A two-helix minibinder against a Deinococcus TfoX domain

An arginine on one of the target's helices gave this site its character: a long, positively charged side chain among glutamates, valines and a methionine, with a short loop nearby. The target was a TfoX C-terminal domain-containing protein from Deinococcus, possibly a single domain of it, and the binder was a 67-residue minibinder. All structures and effects on binding described here were inferred by computation, and none was observed in an experiment.

Target sequence: MSVPDSASVALLLNLGDKSARMLSSVGIHTVGELRAVGPVEAYQRLQVMGERPSLTLLWAMVAGLRGEHWNTLGHKEKLSLQRQLTTE

Starting binder sequence: GKKRAGKRERLARRIFLYLEWWLLRLLAEENNNVLADAARRSTERFLRIIIEKLRELSAASRLAELR

In silico complex, binder last:
């Protein structure tokens, strides 16, 4: 059931080829790299490079690393994640 | 108006700020090598991507100066 850390991020729940290409463009190829870097920094790398990632992508990475669908994230956790993006 | 020149300037500014921030983190970690190997590899790839982008922006600026 769980995706191994050596696998492409494209195989992670909630993510696919498009998300994987975006993450590859900022140096993230595998699930293990996404886990170690973290979804917030991954999102910020995309912003630095001029991409316009949706907040749904942020939810997708957080929940996907847990093996959960992105729509299971609670409102308070979503707010916490958004604060991390604006405080930095 | 504001066209490709403005976009390049904003991109370069974001990249410069990220590189400065990252350099300060590397110096801070000089005494503590605790980054996971996966995070280190990913970050090194990203730094190479940024450096290449900065070279592209620098080359474009020099070409504009020669015109």
């Amino acid at each position: 059931m769980s995706v191994p850390d050596s696998a492409s991020v494209a195989l992670l729940l909630n993510l696919g080829d498009k998300s994987a290409r975006m993450l590859s463009s900022v140096g993230i190829h595998t699930v293990g790299e996404l886990r170690a870097v973290g979804p917030v920094e991954a999102y910020q790398r995309l912003q630095v490079m001029g991409e316009r990632p949706s907040l749904t992508l942020l939810w997708a990475m957080v929940a996907g690393l847990r093996g959960e669908h992105w729509n299971t994230l609670g409102h308070k956790e979503k707010l916490s994640l958004q604060r991390q993006l604006t405080t930095e | 108006g504001k066209k490709r020149a403005g976009k390049r300037e904003r991109l370069a500014r974001r990249i410069f700020l990220y590189l400065e921030w990252w350099l300060l983190r590397l110096l801070a970690e000089e005494n503590n090598n605790v980054l996971a190997d996966a995070a280190r590899r990913s970050t090194e790839r990203f730094l190479r991507i940024i450096i290449e982008k900065l070279r592209e922006l620098s080359a474009a600026s020099r070409l504009a100066e020669l015109r």

At the start, the binder's second helix made most of the contacts. Its S42 hydrogen-bonded to target R45 and the backbone of target G27, while the binder's own R45 formed a salt bridge with target E33. Binder F46 and I49 lay against target V26 and M49, and binder K53 also rested on that methionine. From the first helix, Y18 reached target E41 and V48. A script chose the edits, and each step applied them to the working design, meaning the best one so far.

Step 1, A38K+R45P in the second helix, gave a poorer predicted binder. Binder A38 had only grazed the target, whereas binder R45 had lain along target G27 and H29 and paired with E33. The variant could not be placed reliably on the target. Proline removes the charge and tends to disrupt a helix, making it the likelier cause, though the edits were not separated.

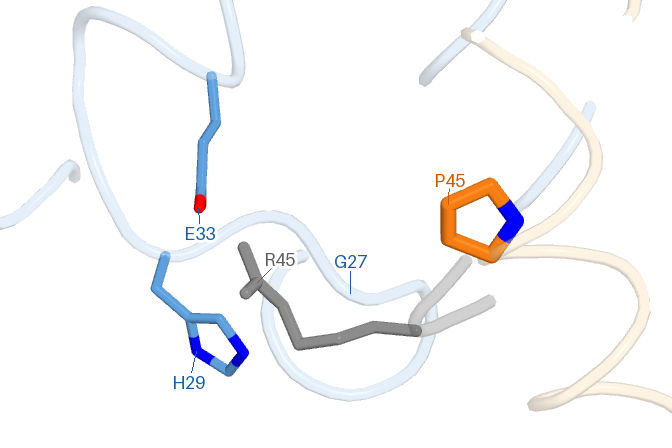
Binder edit R45P beside target G27, H29 and E33, with the old side chain in gray, the new one in orange and target residues in blue. The close-ups each come from a single predicted structure, whose polar contacts are dashed; the text goes by what most predictions agree on, which may be fewer bonds.

In step 2, Y18K+T43N+F46M, spread over both helices, made a comparable predicted binder and was not kept. Binder K18 still touched target V48 but lacked the tyrosine's hydrogen bond to E41, which gained a salt bridge from binder R25. N43 preserved the hydrogen bond to target R45, and M46 covered target V26, R45 and M49 as the phenylalanine had. Binder I15 and W22 also picked up contacts. Similar chemistry at positions 43 and 46 probably helped preserve the fit.

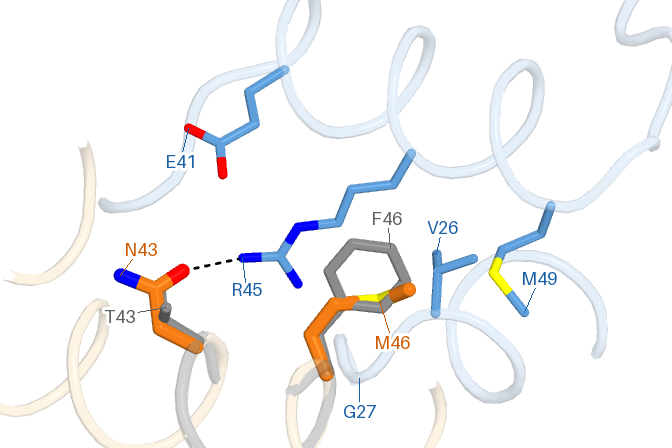
Binder edits F46M and T43N with target V26, E41, R45 and M49.

E29Q, in the first helix, left the design neither a better nor a poorer predicted binder in step 3 and was set aside. Neither the acid nor the amide had a lasting contact with the target. The salt bridge between binder R25 and target E41 appeared again, without evident benefit.

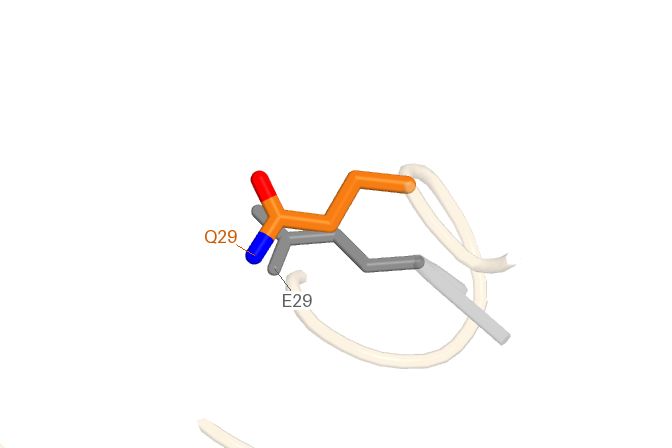
Binder edit E29Q, with the old binder laid onto the new pose and no target residue near enough to draw.

Step 4 combined R14V+A38Q+F46E, and the result was a poorer predicted binder. Binder R14 in the first helix and A38 in the second had been marginal contacts, but F46 had sat against target V26, R45 and M49. No dependable binding geometry emerged. Burying a carboxylate beside valine and methionine is costly, which could explain the loss, although the other edits may have contributed.

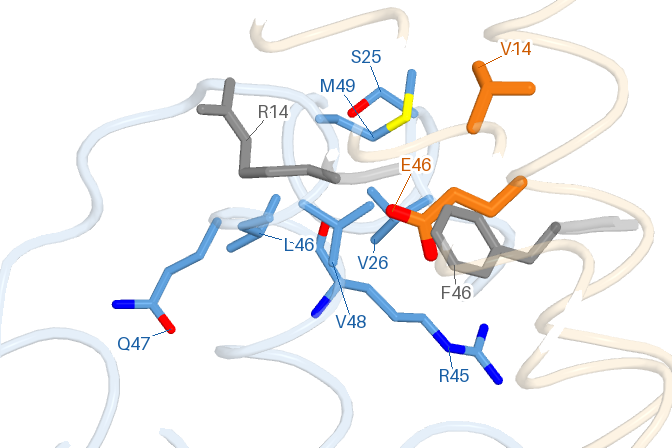
Binder edits F46E and R14V, overlaid on the earlier pose, with target V26, R45, Q47, V48 and M49.

The single edit S42F in the second helix produced a poorer predicted binder in step 5. The serine had fitted against target E33 while hydrogen-bonding to the G27 backbone and target R45. With phenylalanine, the binder's placement became uncertain. The ring cannot make those bonds and was probably too large for the space.

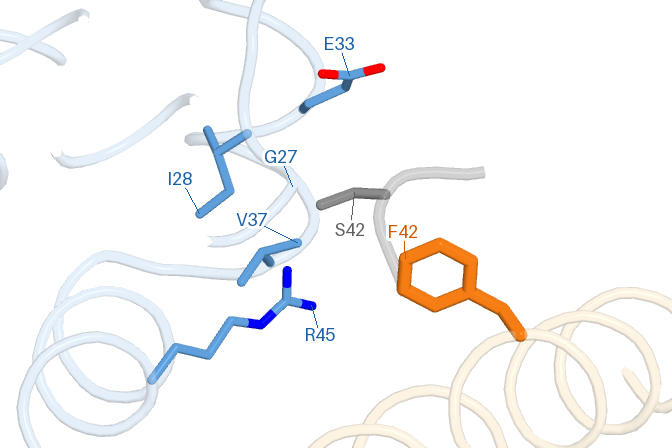
Binder edit S42F, overlaid on the earlier pose, among target G27, I28, E33, V37 and R45.

With A5Q+I15K+R45A, the design in step 6 was a poorer predicted binder. In the first helix, A5 had made no persistent contact and I15 had only brushed target V48. Alanine at binder position 45 could not replace the salt bridge to target E33, and the variant found no convincing position. Since alanine suits helices, the missing arginine side chain was a plausible cause, as was the new charge near target V48.

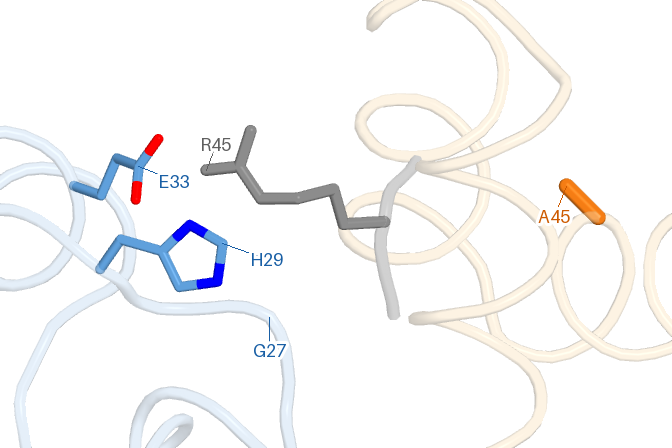
Binder edit R45A, overlaid on the earlier pose, with target G27, H29 and E33.

Step 7 tried R45F alone and yielded a poorer predicted binder. The arginine's contacts with target G27, H29 and E33 gave way to an ill-defined complex. Here the loss could be assigned to one position. A large side chain was evidently not enough, suggesting that this part of the target called for arginine's charge and hydrogen-bond donors.

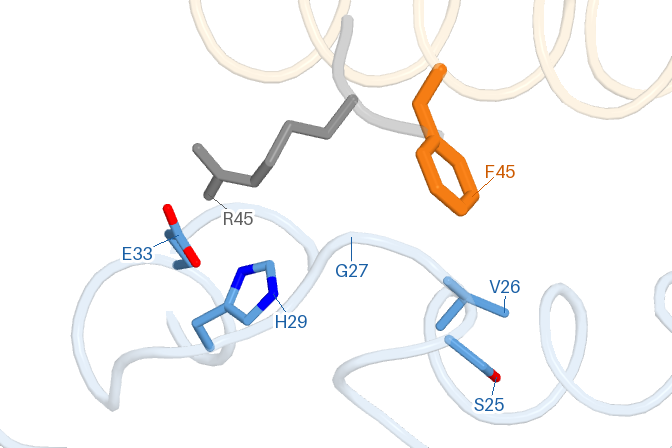
Binder edit R45F near target V26, G27, H29 and E33.

R41A+F46S, both in the second helix, made a poorer predicted binder in step 8. Binder R41 had held no regular contact, so suspicion fell on position 46, where a small, polar serine could hardly cover target V26 and M49 as the ring had. The variant's geometry was too uncertain to show new contacts, and the starting sequence remained the working design.

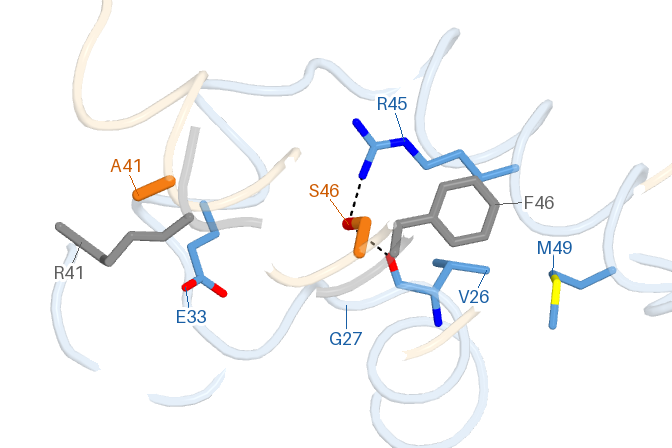
Binder edits F46S and R41A with target V26, E33, R45 and M49.

Step 9 introduced W21R+R67Q, which gave a better predicted binder and became the working design. In the first helix, W21 had not engaged the target, whereas R21 lightly touched target Q44 and E88. Position 67, at the binder's end, stayed out of contact. Attraction between the new arginine and target E88 may have helped, but the contact was faint and neither edit was tested alone.

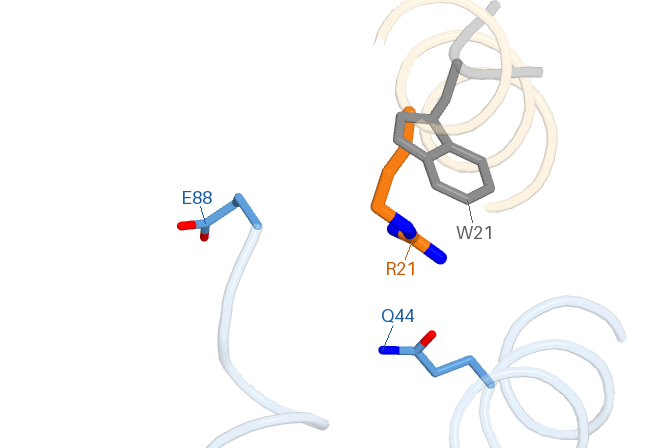
Binder edit W21R with target Q44 and E88.

In step 10, Y18N+R25K+R45E was a poorer predicted binder than this new working design. In the first helix, position 18 lost its contacts with target E41 and V48, and position 25 its slight touch on E41. Binder R14 also released the backbone of target Q47. The new E45 lay against target G27 and H29 and hydrogen-bonded to the histidine, but the salt bridge to E33 and the bond to the G27 backbone were gone. Placing an acid near target E33 was probably unfavorable.

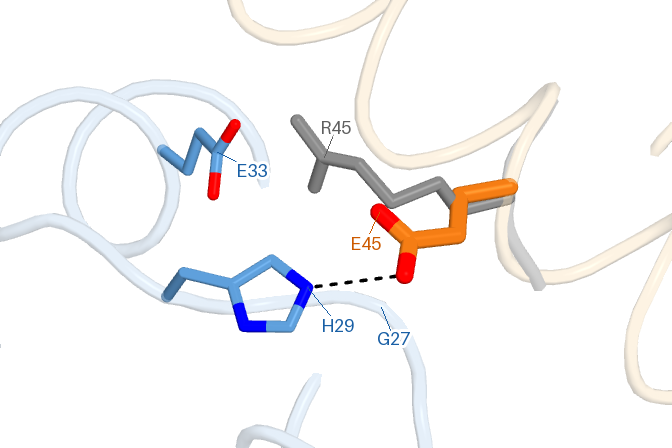
Binder edit R45E beside target G27, H29 and E33.

R25K by itself, in step 11, gave an essentially equivalent predicted binder and was not retained. The lysine formed a salt bridge with target E41, which the arginine had only skimmed, and binder R45 settled against target G27. These added contacts brought no clear gain, but the result made R25K an unlikely sole cause of the previous loss.

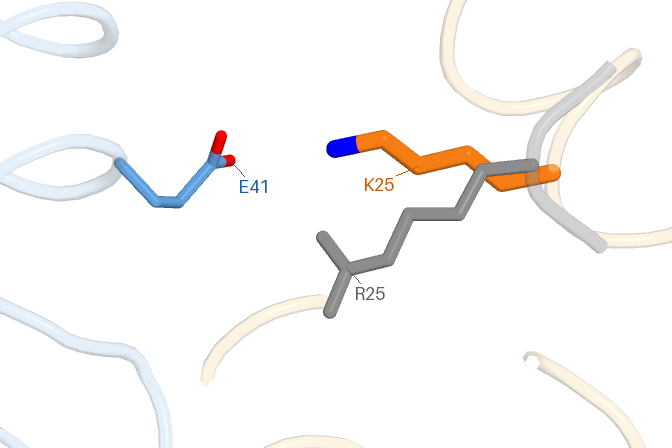
Binder edit R25K with target E41.

After L11F in step 12, the design was about as good a predicted binder as before, so the leucine stayed. This first-helix residue had grazed target V48 and M49, and the larger ring rested more fully on M49. Meanwhile binder R14 lost its hydrogen bond to the backbone of target Q47, so the changes may have offset each other.

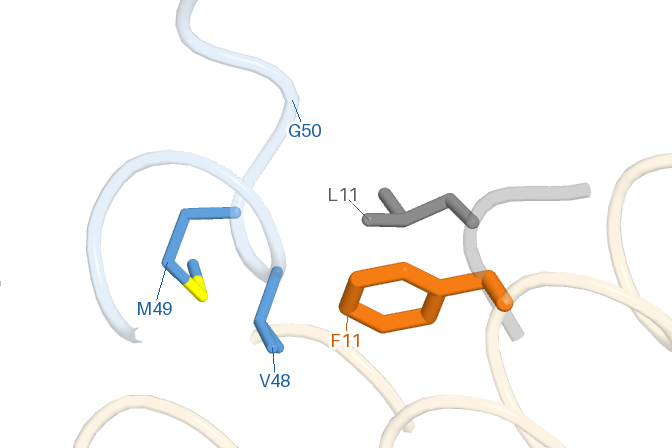
Binder edit L11F near target V48, M49 and G50.

Step 13, R14L+R25K+R45F, produced a far poorer predicted binder. Binder R14 had hydrogen-bonded to the backbone of target Q47 and V48, and binder R45 had engaged target G27, H29 and E33. Both were now hydrophobic, and no credible complex was found. Earlier, R45F alone had been harmful and R25K alone neutral, which pointed to position 45 while leaving the share of R14L unknown.

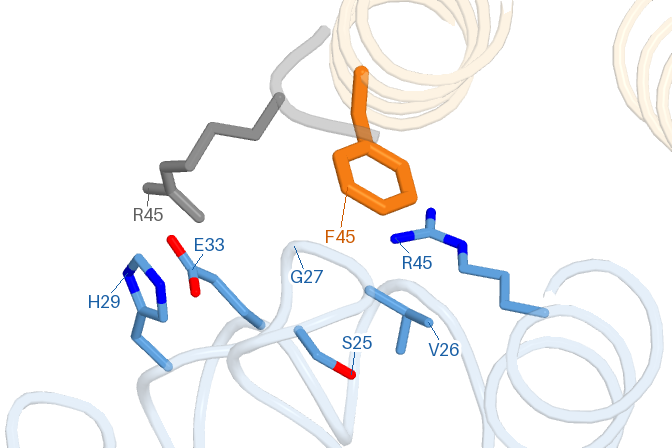
Binder edit R45F, overlaid on the earlier pose, with target G27, H29, E33 and R45.

Y18S+S42L, one edit in each helix, made the design a far poorer predicted binder in step 14. Binder Y18 had contacted target E41 and V48, while S42 had bonded to target G27 and R45. The variant had no trustworthy placement. Like phenylalanine, leucine at position 42 added bulk and removed the hydroxyl, a likely explanation even though Y18S could not be excluded.

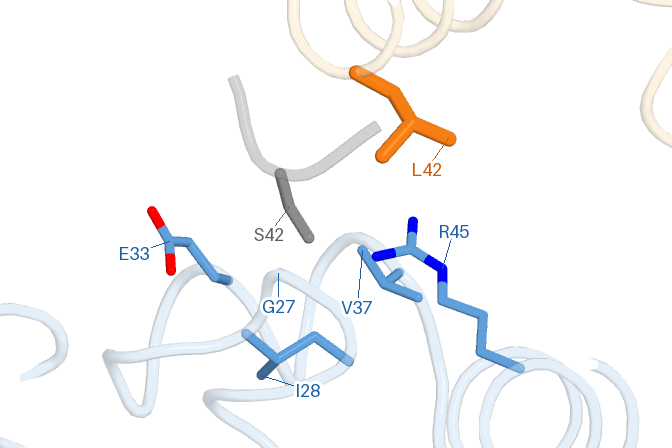
Binder edit S42L, overlaid on the earlier pose, among target G27, I28, E33, V37 and R45.

Step 15 took Y18N alone, and this better predicted binder was carried forward. The asparagine gave up the tyrosine's contacts with target E41 but still touched V48. Elsewhere on the first helix, I15 met target M49, W22 met target V48, and R25 bonded to the backbone of target V37, while R14 lost its bond to target Q47. A smaller residue may have let the helix settle differently. In hindsight, R45E became the most likely source of the loss in step 10.

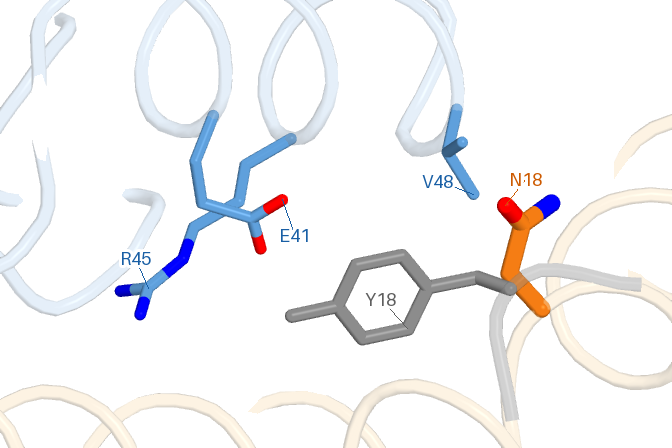
Binder edit Y18N with target E41, R45 and V48.

G1S+V34G+I51K gave a better predicted binder in step 16, and all three edits were kept. They lay at the binder's N terminus, in its connecting loop and in its second helix, and none held a target contact before or after. Binder F16 and I50 gained contact with target M49, while binder L11 left that methionine and R14 left target V48. The contacts did not clearly explain the improvement.

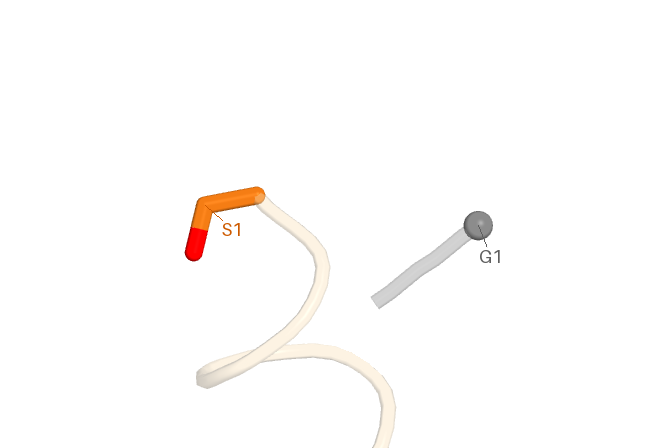
Binder edit G1S, with the old binder laid onto the new pose and no target residue within drawing range.

In step 17, A36S+T43H+L47V yielded a better predicted binder, which became the working design. Binder S36, in the loop, lightly touched target A36. In the second helix, H43 traded the threonine's hydrogen bond to target R45 for glancing contacts with that arginine and E41, and position 47 remained off the interface. Binder L19 gained target V48 and W22 gained target E41 and Q44, while binder F16, A39 and S42 lost some packing. The benefit may have come from this rearrangement, but no single edit could be credited.

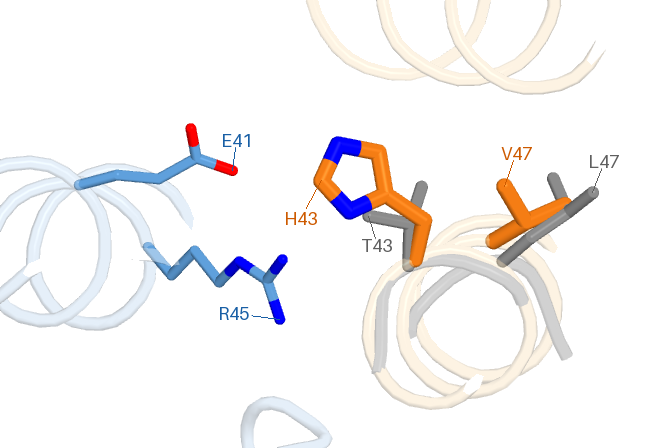
Binder edits T43H and L47V with target E41 and R45.

Step 18, A28R in the first helix, gave a similar predicted binder and was not adopted. Neither side chain engaged the target steadily. Binder S42 regained its contact with target E33, to no apparent advantage.

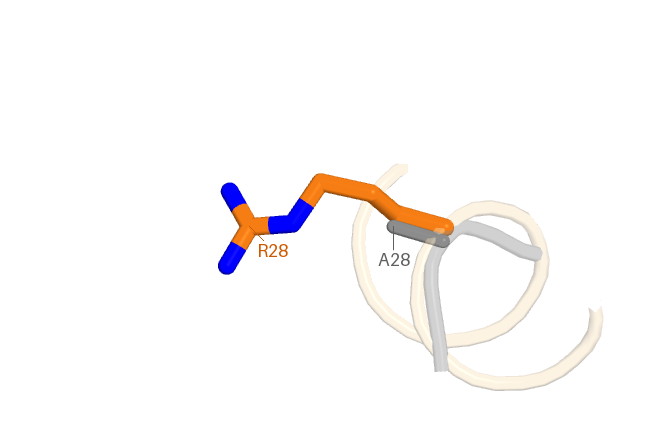
Binder edit A28R, with no target residue close enough to draw.

The best design overall was the one from step 17, carrying G1S+Y18N+W21R+V34G+A36S+T43H+L47V+I51K+R67Q. It was a far better predicted binder than the start, and its interface was modelled with confidence.

Final binder sequence: SKKRAGKRERLARRIFLNLERWLLRLLAEENNNGLSDAARRSHERFVRIIKEKLRELSAASRLAELQ

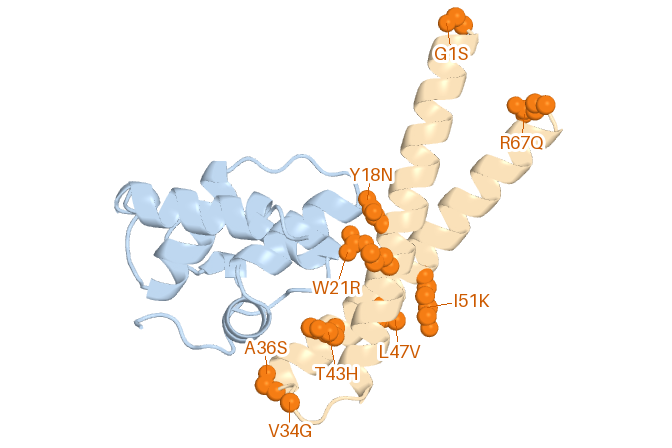
The final complex, with the target in pale blue, the binder in pale orange and side chains that differ from the start as orange spheres.

The predictions favored a core on the binder's second helix. Position 42 suited a small serine that could hydrogen-bond to target R45 and the G27 backbone. Position 45 suited arginine, lying along target G27 and H29 and pairing with E33. Position 46 called for a sizeable hydrophobic group over target V26 and M49, supported by binder I49 and K53; phenylalanine served, and methionine was tolerated in one combination.

Around that core, the predictions favored asparagine over tyrosine at binder position 18. In the best model, binder L19 and W22 covered target V48, and binder R21, R25 and R41 paired with target E88, E41 and E33, respectively, though the value of each pairing was not established. The changes to avoid, according to these predictions and partly on the evidence of combined edits, were bulky hydrophobic residues at binder position 42, acidic or small polar residues at 46, and loss of the arginine at 45.